Substitutions in a minibinder against a Photobacterium thiol:disulfide interchange protein

The target was a thiol:disulfide interchange protein from Photobacterium.

Target sequence: MKRIYQSFFVVLLAALTLTACTDSKTPQEGDKYSVIPTPMPNLPAVTEIFSLSCGHCRNMESMLPEIKKLTNTKDVNQVHVIFNESAQKAAFIFYAAMVQTDNKPSHKLKEALFAFVQDSPKDMTNEQRQAALTKIFHDNGLKSPYELTKEQQAEVFKMFQQSEAIVRDAALQSVPAFLINGKYLVNTSAHDSLQDMANTITYLKDKK

Starting binder sequence: MEKVIEAQRMMLKPALLLAVGSSESELFKEGMEAFEKYIEKVKKMGLTDEEADDKLYEFAQGILNKVRNQ

A model of the two together, with the target as the first chain:
């Protein structure tokens, strides 16, 4: 009787270790990703949270076409943070482009906005900055952030509310970040390559 | 009413920051103060939410246009 229980316990432990022993290539919770405190099931499959003032975010923007290809993702839902005054100002700029482009501003437009925020000379006057920003929008056939209609302003407000909810519900600490199926937060710094991160994103897209 | 007011405040603030460059600017402080005073007037007008939203929007545009023309 004692040996039967020991043999059954050893077999049960081996079965548990086999079911818990995932392939080393399978992304692991606590390493490659985490589960956010308050899942948001209404979010699209792939959401990027970012800032126009963030250098890593600018680099990530240039990699988004390859990420979409590697993960078989048609659209990345992009959310700008609003942590402070600088972030709110940048979010307003980005969301002014979003509401006029069906949430799909061109890569060229997004790069111009990153450059406006990050590369503008410090000695520009407010008039010069307003003119430069207005030119970027007008060159793309869009109204400047100063010229939004009431309806466009209401859509920007909804985007600000989403920004606040995502940062809160994900307990977000840094950008850029990828939130998959409104539940899984990708740990970008734990990945050695774009392919490694794309494998994690693809795995999480199919995960319940 | 309070959701309409918060929406219009939240939209004016970043637009005004972008126009004047900093919350330390006297133009920013004056614009936000004028908006808050107007909110108190709107609360007393007995308006629907949509009517209040329209009035707050138009007042905010007036602030932004004045600042851009200076």
């Amino acid at each position: 009787m004692k040996r039967i229980y020991q043999s059954f316990f050893v077999v049960l432990l081996a079965a548990l270790t086999l079911t818990a022993c995932t392939d080393s290539k399978t992304p692991q919770e606590g390493d490659k990703y985490s589960v956010i405190p308050t899942p948001m099931p209404n979010l699209p499959a792939v959401t990027e949270i970012f800032s126009l003032s963030c250098g890593h975010c600018r680099n990530m923007e240039s990699m988004l076409p390859e990420i979409k290809k590697l993960t078989n993702t048609k659209d990345v839902n992009q959310v700008h943070v609003i942590f402070n005054e600088s972030a709110q100002k940048a979010a307003f700029i980005f969301y002014a482009a979003m509401v006029q482009t069906d949430n799909k501003p061109s890569h060229k437009l997004k790069e111009a906005l990153f450059a406006f925020v990050q590369d503008s000379p410090k000695d520009m006057t407010n008039e010069q900055r307003q003119a430069a920003l207005t030119k970027i929008f007008h060159d793309n056939g869009l109204k400047s952030p100063y010229e939004l209609t009431k309806e466009q302003q209401a859509e920007v407000f909804k985007m600000f509310q989403q920004s606040e909810a995502i940062v809160r519900d994900a307990a977000l600490q840094s950008v850029p970040a990828f939130l998959i199926n409104g539940k899984y937060l990708v740990n970008t710094s734990a990945h050695d390559s774009l392919q490694d991160m794309a494998n994690t994103i693809t795995y999480l897209k199919d995960k319940k | 009413m309070e959701k309409v007011i918060e929406a219009q405040r939240m939209m004016l603030k970043p637009a005004l920051l972008l126009a004047v460059g900093s919350s330390e600017s006297e133009l920013f402080k004056e614009g936000m103060e004028a908006f808050e005073k107007y909110i108190e007037k709107v609360k007393k007008m007995g308006l629907t939410d949509e009517e209040a939203d329209d009035k707050l929007y138009e007042f905010a545009q007036g602030i932004l246009n004045k600042v851009r023309n200076q």

Every structure and binding outcome described here was computationally predicted, and none was measured.

The first step was Gln61Thr, in helix 3 of the binder, where the glutamine only grazed the target's Gln153. Predicted binding was essentially unchanged, so the starting design remained the parent, the best design so far and the basis for the next substitution. The shorter threonine made no consistent contact with the target, suggesting that this marginal touch had been worth little.

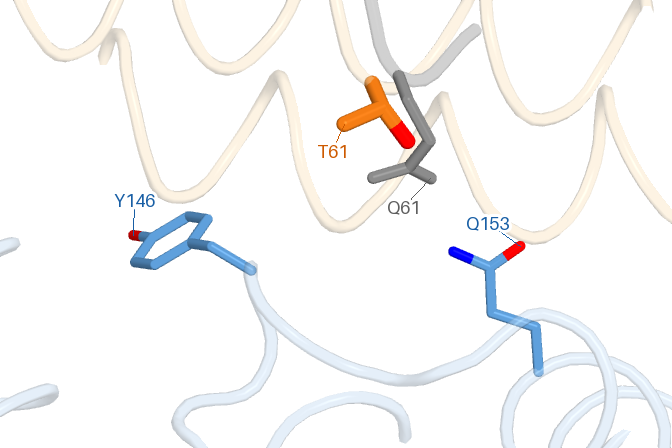
Gln61Thr near the target's Tyr146 and Gln153, with the old side chain in gray, the new one in orange and target residues in blue. The close-ups each come from a single predicted structure, whose polar contacts are dashed; the discussion ignores those that don't recur across predictions.

Lys13Gly removed a helix 1 side chain that brushed the target's Glu85 and Gln88. The modelled interaction got weaker, and the lysine stayed. Gly13 had no lasting contact with the target, but so little contact was lost that the cause may lie elsewhere. Glycine tends to destabilize a helix, and the substitution also removed a positive charge near the acidic Glu85.

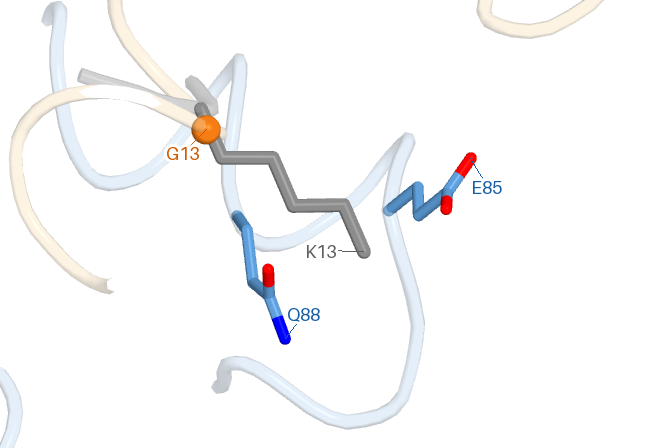
Lys13Gly beside the target's Glu85 and Gln88.

Next came Met10Leu, at a helix 1 position that rested against the target's Phe157 and Phe160. It was predicted to impair binding and was dropped. Leucine touched the same two rings, so the contacts alone did not explain the loss. Possibly the flexible, unbranched methionine followed the aromatic surfaces more closely than a branched side chain of similar size could.

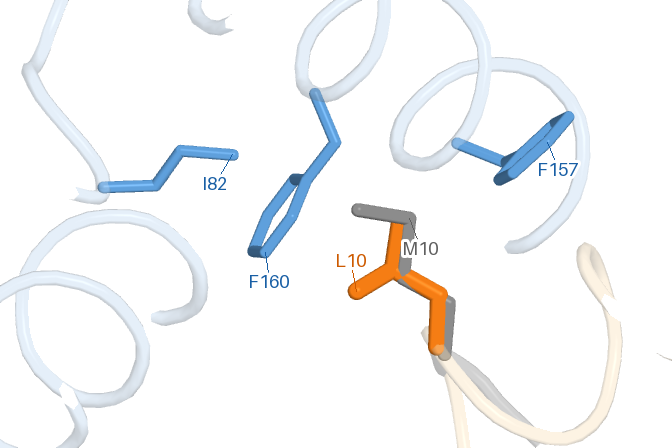
Met10Leu with the target's Ile82, Phe157 and Phe160.

Ala7Ser added a hydroxyl to a small helix 1 residue lying against the target's Phe157. The result was a weaker modelled interaction, and alanine was retained. Serine still met Phe157, but a polar group is probably a poor partner for that nonpolar ring, and serine also favors a helix less than alanine does.

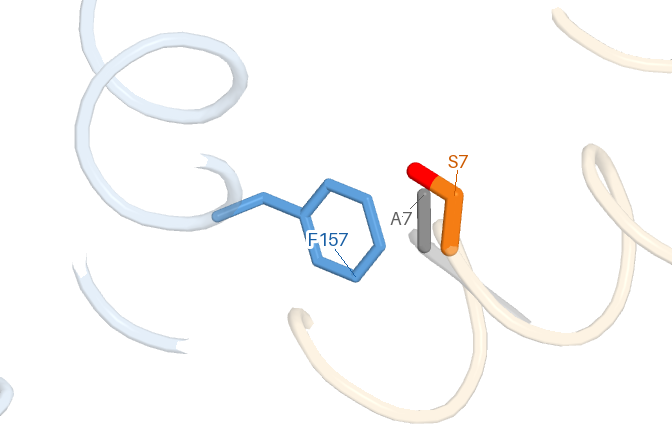
Ala7Ser next to the target's Phe157.

In helix 3, Tyr57Phe took the hydroxyl off a ring that lay against the target's Thr149, Lys150 and Gln153. This was predicted to improve binding greatly, and the variant became the parent. Phenylalanine kept all three contacts, so no new partner accounted for the gain. One plausible reading is that the ring supplied the useful packing, while the hydroxyl had been partly shielded from water without a good hydrogen bond in return.

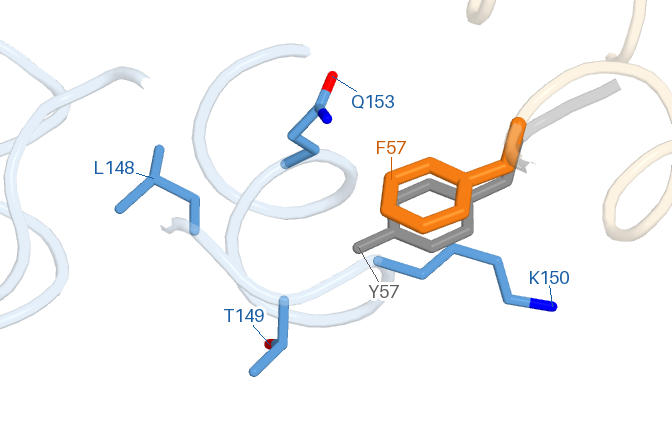
Tyr57Phe among the target's Leu148, Thr149, Lys150 and Gln153.

With Phe57 in place, Ala7Thr returned to the binder alanine facing the target's Phe157. The modelled interaction weakened, and the substitution was discarded. Threonine kept the Phe157 contact, but the binder's neighboring Met11 lost the target's Phe92, Val156 and Phe160 and picked up Ala154. New hydrogen bonds, from the binder's Ser23 backbone to the target's Glu85 and from the binder's Gln61 to the target's Gln153, evidently did not compensate. The branched threonine may have pushed Met11 out of its hydrophobic seat.

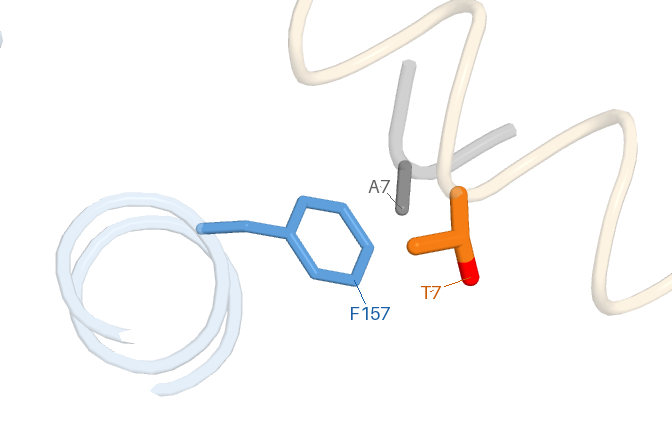
Ala7Thr next to the target's Phe157.

Arg68Met, near the end of helix 3, replaced an arginine that in this parent hydrogen bonded to the target's Gln130 and leaned on both Gln130 and Tyr146. The modelled interaction got stronger, and Met68 was carried forward alongside Phe57. Methionine gave up the hydrogen bond but still packed against both residues, and the binder's Gln61 gained a hydrogen bond to the backbone of the target's Tyr146. The site appeared to value nonpolar contact, which methionine offers without the cost of drawing a charge out of water. The new Gln61 bond may also have contributed.

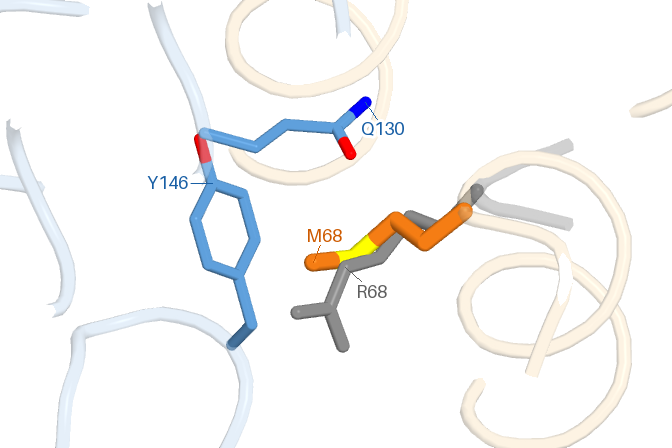
Arg68Met with the target's Gln130 and Tyr146.

Gly62Lys put a long, charged side chain at a helix 3 position with no regular target contact. It made no appreciable difference to predicted binding and was not adopted. The lysine did not engage the target either, which probably explains the indifference. Small shifts elsewhere, including the binder's Leu64 reaching the target's Tyr146 and the binder's Met11 leaving the target's Phe92, had no evident net effect.

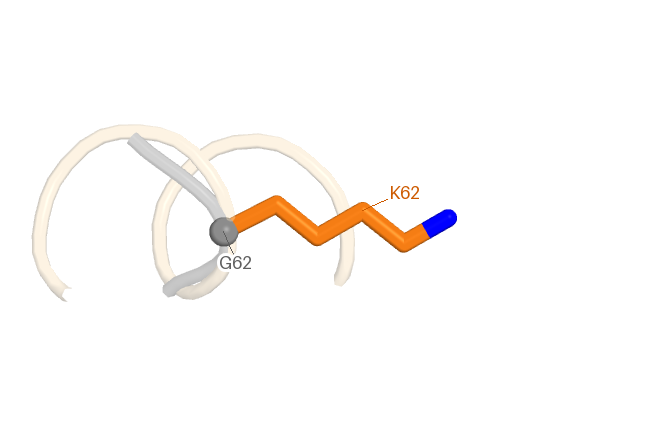
Gly62Lys on the binder, with no target residue close enough to be drawn.

The following step, Gln61Met, changed the binder glutamine that now hydrogen bonded to the backbone of the target's Tyr146. Binding was predicted to suffer, so the parent kept Gln61. Methionine only skimmed Tyr146 and Gln153, and a hydrogen bond between the binder's Gln8 and the target's Gln153 also disappeared. The contrast with the neutral Gln61Thr may reflect the change of parent: Gln61 had little to lose then, whereas it now had a polar role that methionine could not fill.

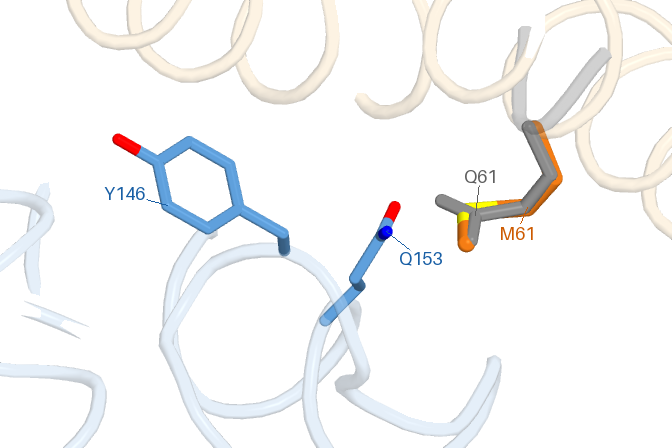
Gln61Met near the target's Tyr146 and Gln153.

Met11Val shortened a helix 1 side chain nestled among the target's Phe92, Gln153, Val156, Phe157 and Phe160. The modelled interaction became far weaker, and valine was rejected. It reached only Gln153 and Phe157. The binder's Gln8 also lost its hydrogen bond, and its Gln61 switched from the target's Tyr146 backbone to Gln153. Hydrophobic character alone was apparently insufficient here, and methionine's length seemed necessary to span the aromatic cluster.

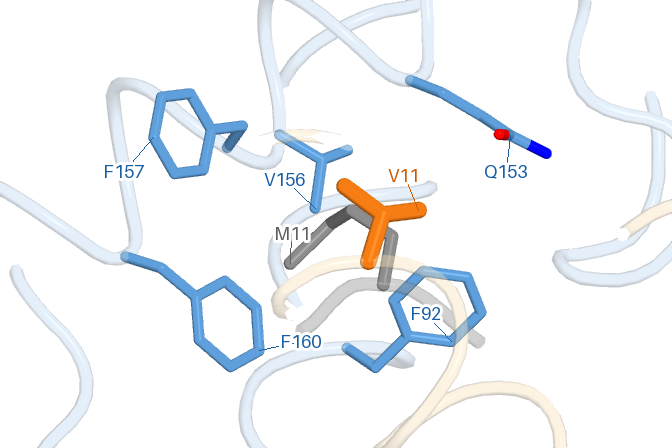
Met11Val among the target's Phe92, Gln153, Val156, Phe157 and Phe160.

Glu6Val exchanged a charged residue for a nonpolar one in helix 1, where the glutamate made only glancing contact with the target's Phe157. Predicted binding held level, and the parent was left as it was. Valine engaged the ring no more than glutamate had, so this position probably lay too far toward the rim for a small hydrophobic group to help.

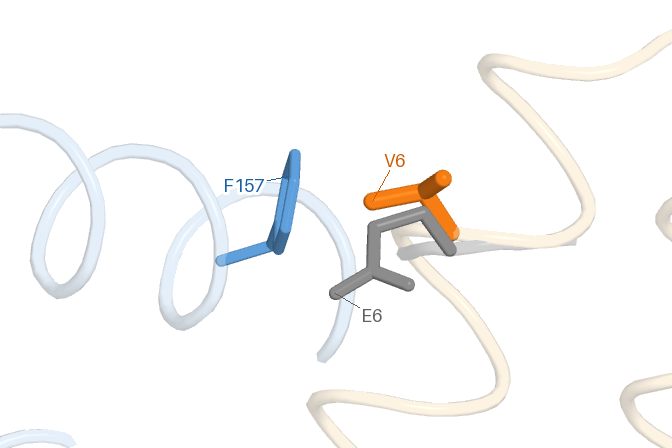
Glu6Val near the target's Phe157.

Phe57Glu placed an acid where the binder's ring had covered the target's Thr149, Lys150 and Gln153. It was predicted to impair binding severely, and Phe57 stayed. Glutamate packed against Lys150 alone. The binder also lost the salt bridge from its Asp53 to Lys150, the hydrogen bond from its Gln8 to Gln153, and the contact of its Met11 with the target's Phe160. Although an acid beside a lysine can look attractive, this result and Tyr57Phe together suggested that the site rewards a broad nonpolar face.

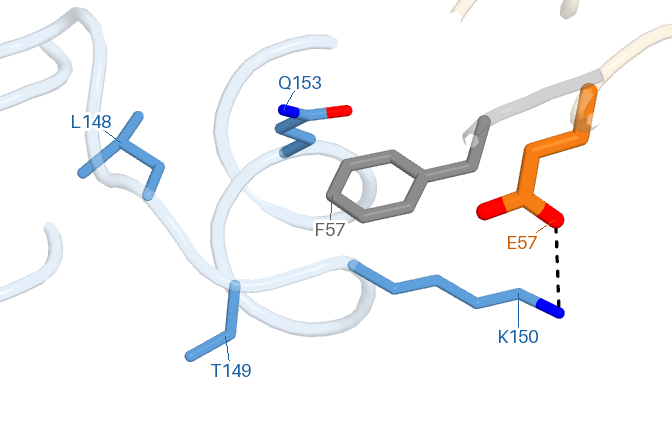
Phe57Glu among the target's Leu148, Thr149, Lys150 and Gln153.

Asp54Glu lengthened a helix 3 acid that formed a salt bridge with the target's Lys150. The modelled interaction was about as strong as before, and the aspartate was kept. Glutamate preserved the salt bridge and added some packing against the lysine. Since lysine is long and flexible, it could presumably pair with either acid.

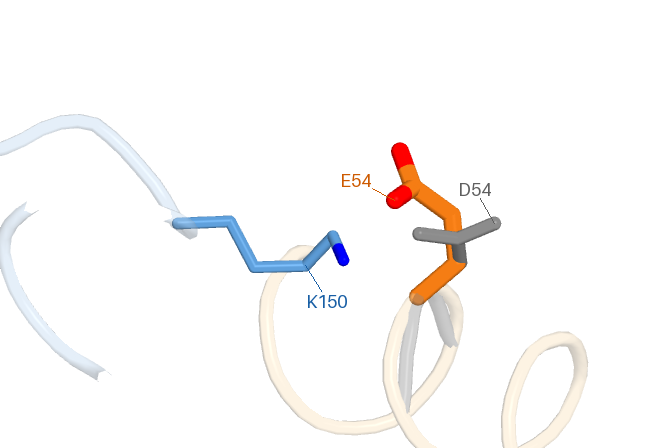
Asp54Glu beside the target's Lys150.

Back in helix 1, Gln8Trp replaced the glutamine that hydrogen bonded to the target's Gln153. A much weaker modelled interaction followed, and the substitution was set aside. Tryptophan lay against Gln153 without that bond, while the binder's Met11 lost the target's Gln153 and Phe160, and the binder's Gln61 lost its bond to the Tyr146 backbone. The bulky indole likely crowded this part of the interface and disturbed contacts from both helices.

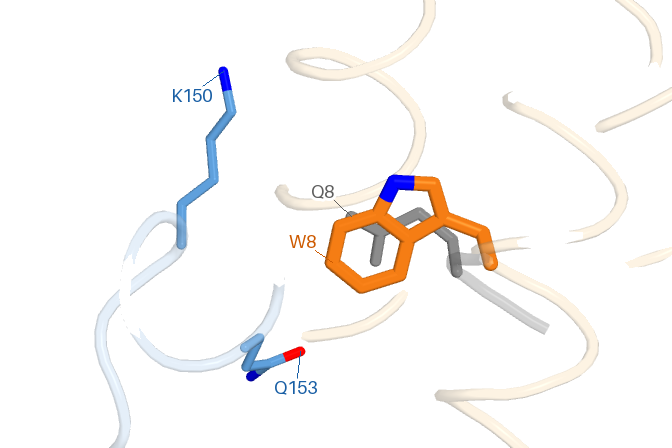
Gln8Trp with the target's Lys150 and Gln153.

Ala7Met introduced a longer, flexible side chain where the binder's alanine touched the target's Phe157. It was predicted neither to improve nor to impair binding, and was not carried forward. Methionine contacted the target's Ala154 as well as Phe157. The position could thus accept more than a methyl group, perhaps because a nonpolar, unbranched chain can bend to fit, but the added contact brought no clear benefit.

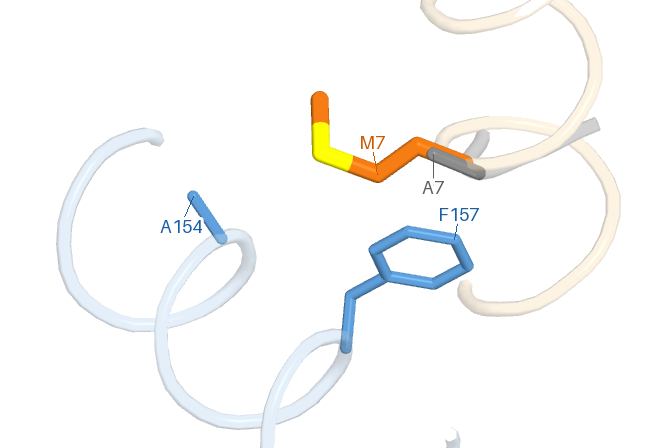
Ala7Met with the target's Ala154 and Phe157.

Ser23Asn altered a binder loop residue that hydrogen bonded to the target's Glu85. The modelled interaction scarcely changed, and serine remained. Asparagine bonded to the same glutamate, which suggested that either small polar donor could serve.

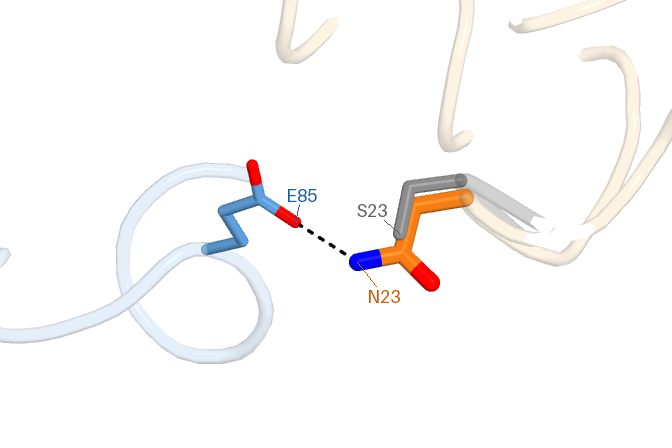
Ser23Asn beside the target's Glu85.

Ala7Trp put a large, rigid ring system in place of the binder alanine next to the target's Phe157. Predicted binding fell sharply, and the substitution was not kept. Like methionine, tryptophan touched Ala154 and Phe157, but the binder's Met11 lost the target's Phe160, and its Gln8 and Gln61 both lost their hydrogen bonds. Backbone hydrogen bonds gained by the binder's Gly21 and Ser23 did not make up for this. The indole probably could not fit without shifting the binder on the target.

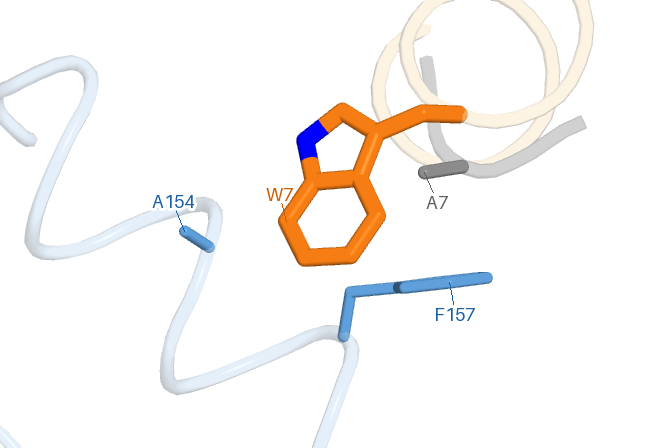
Ala7Trp with the target's Ala154 and Phe157.

The best design overall carried Tyr57Phe and Arg68Met. It was predicted to bind far better than the starting design, and its interface was modelled with confidence.

Final binder sequence: MEKVIEAQRMMLKPALLLAVGSSESELFKEGMEAFEKYIEKVKKMGLTDEEADDKLFEFAQGILNKVMNQ

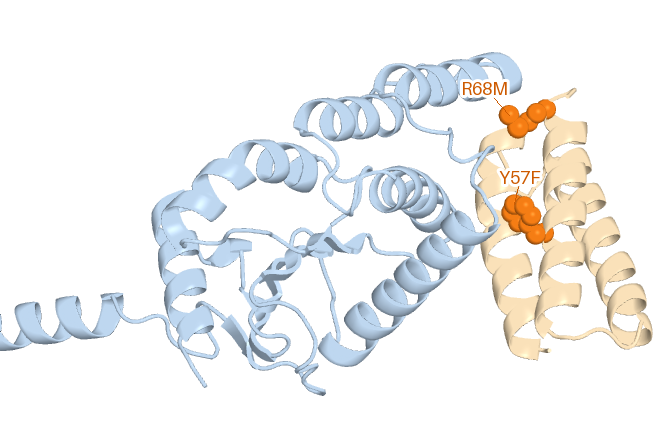
The whole final complex, with the target in pale blue, the binder in pale orange and the substituted side chains Phe57 and Met68 as orange spheres.

Taken together, the predictions favored a binder that laid a nonpolar helix face over the target's Phe92, Val156, Phe157 and Phe160. Long, flexible methionines suited binder positions 10 and 11, where the branched replacements impaired predicted binding, severely so for valine at 11. Position 7 suited alanine or a pliable methionine, but not serine, threonine or tryptophan. The binder's Pro14, Ala15, Leu17 and Leu18 extended this face in the model, although none was tested. On helix 3, the predictions favored a plain aromatic ring at 57, against the target's Thr149, Lys150 and Gln153, and methionine over arginine at 68, against its Gln130 and Tyr146.

Around this packing, the predictions favored glutamines at binder positions 8 and 61, hydrogen bonded to the target's Gln153 and Tyr146 backbone respectively. Binder acids at 50, 53 and 54 paired with the target's Lys150, with either acid serving at 54, and a small donor at 23 met the target's Glu85. The substitutions tried at binder positions 6 and 62 offered nothing. The predictions argued against glycine at 13, a hydroxyl or an acid at 57, and tryptophan at 7 or 8, where added bulk came at the expense of Met11's packing and both glutamine hydrogen bonds.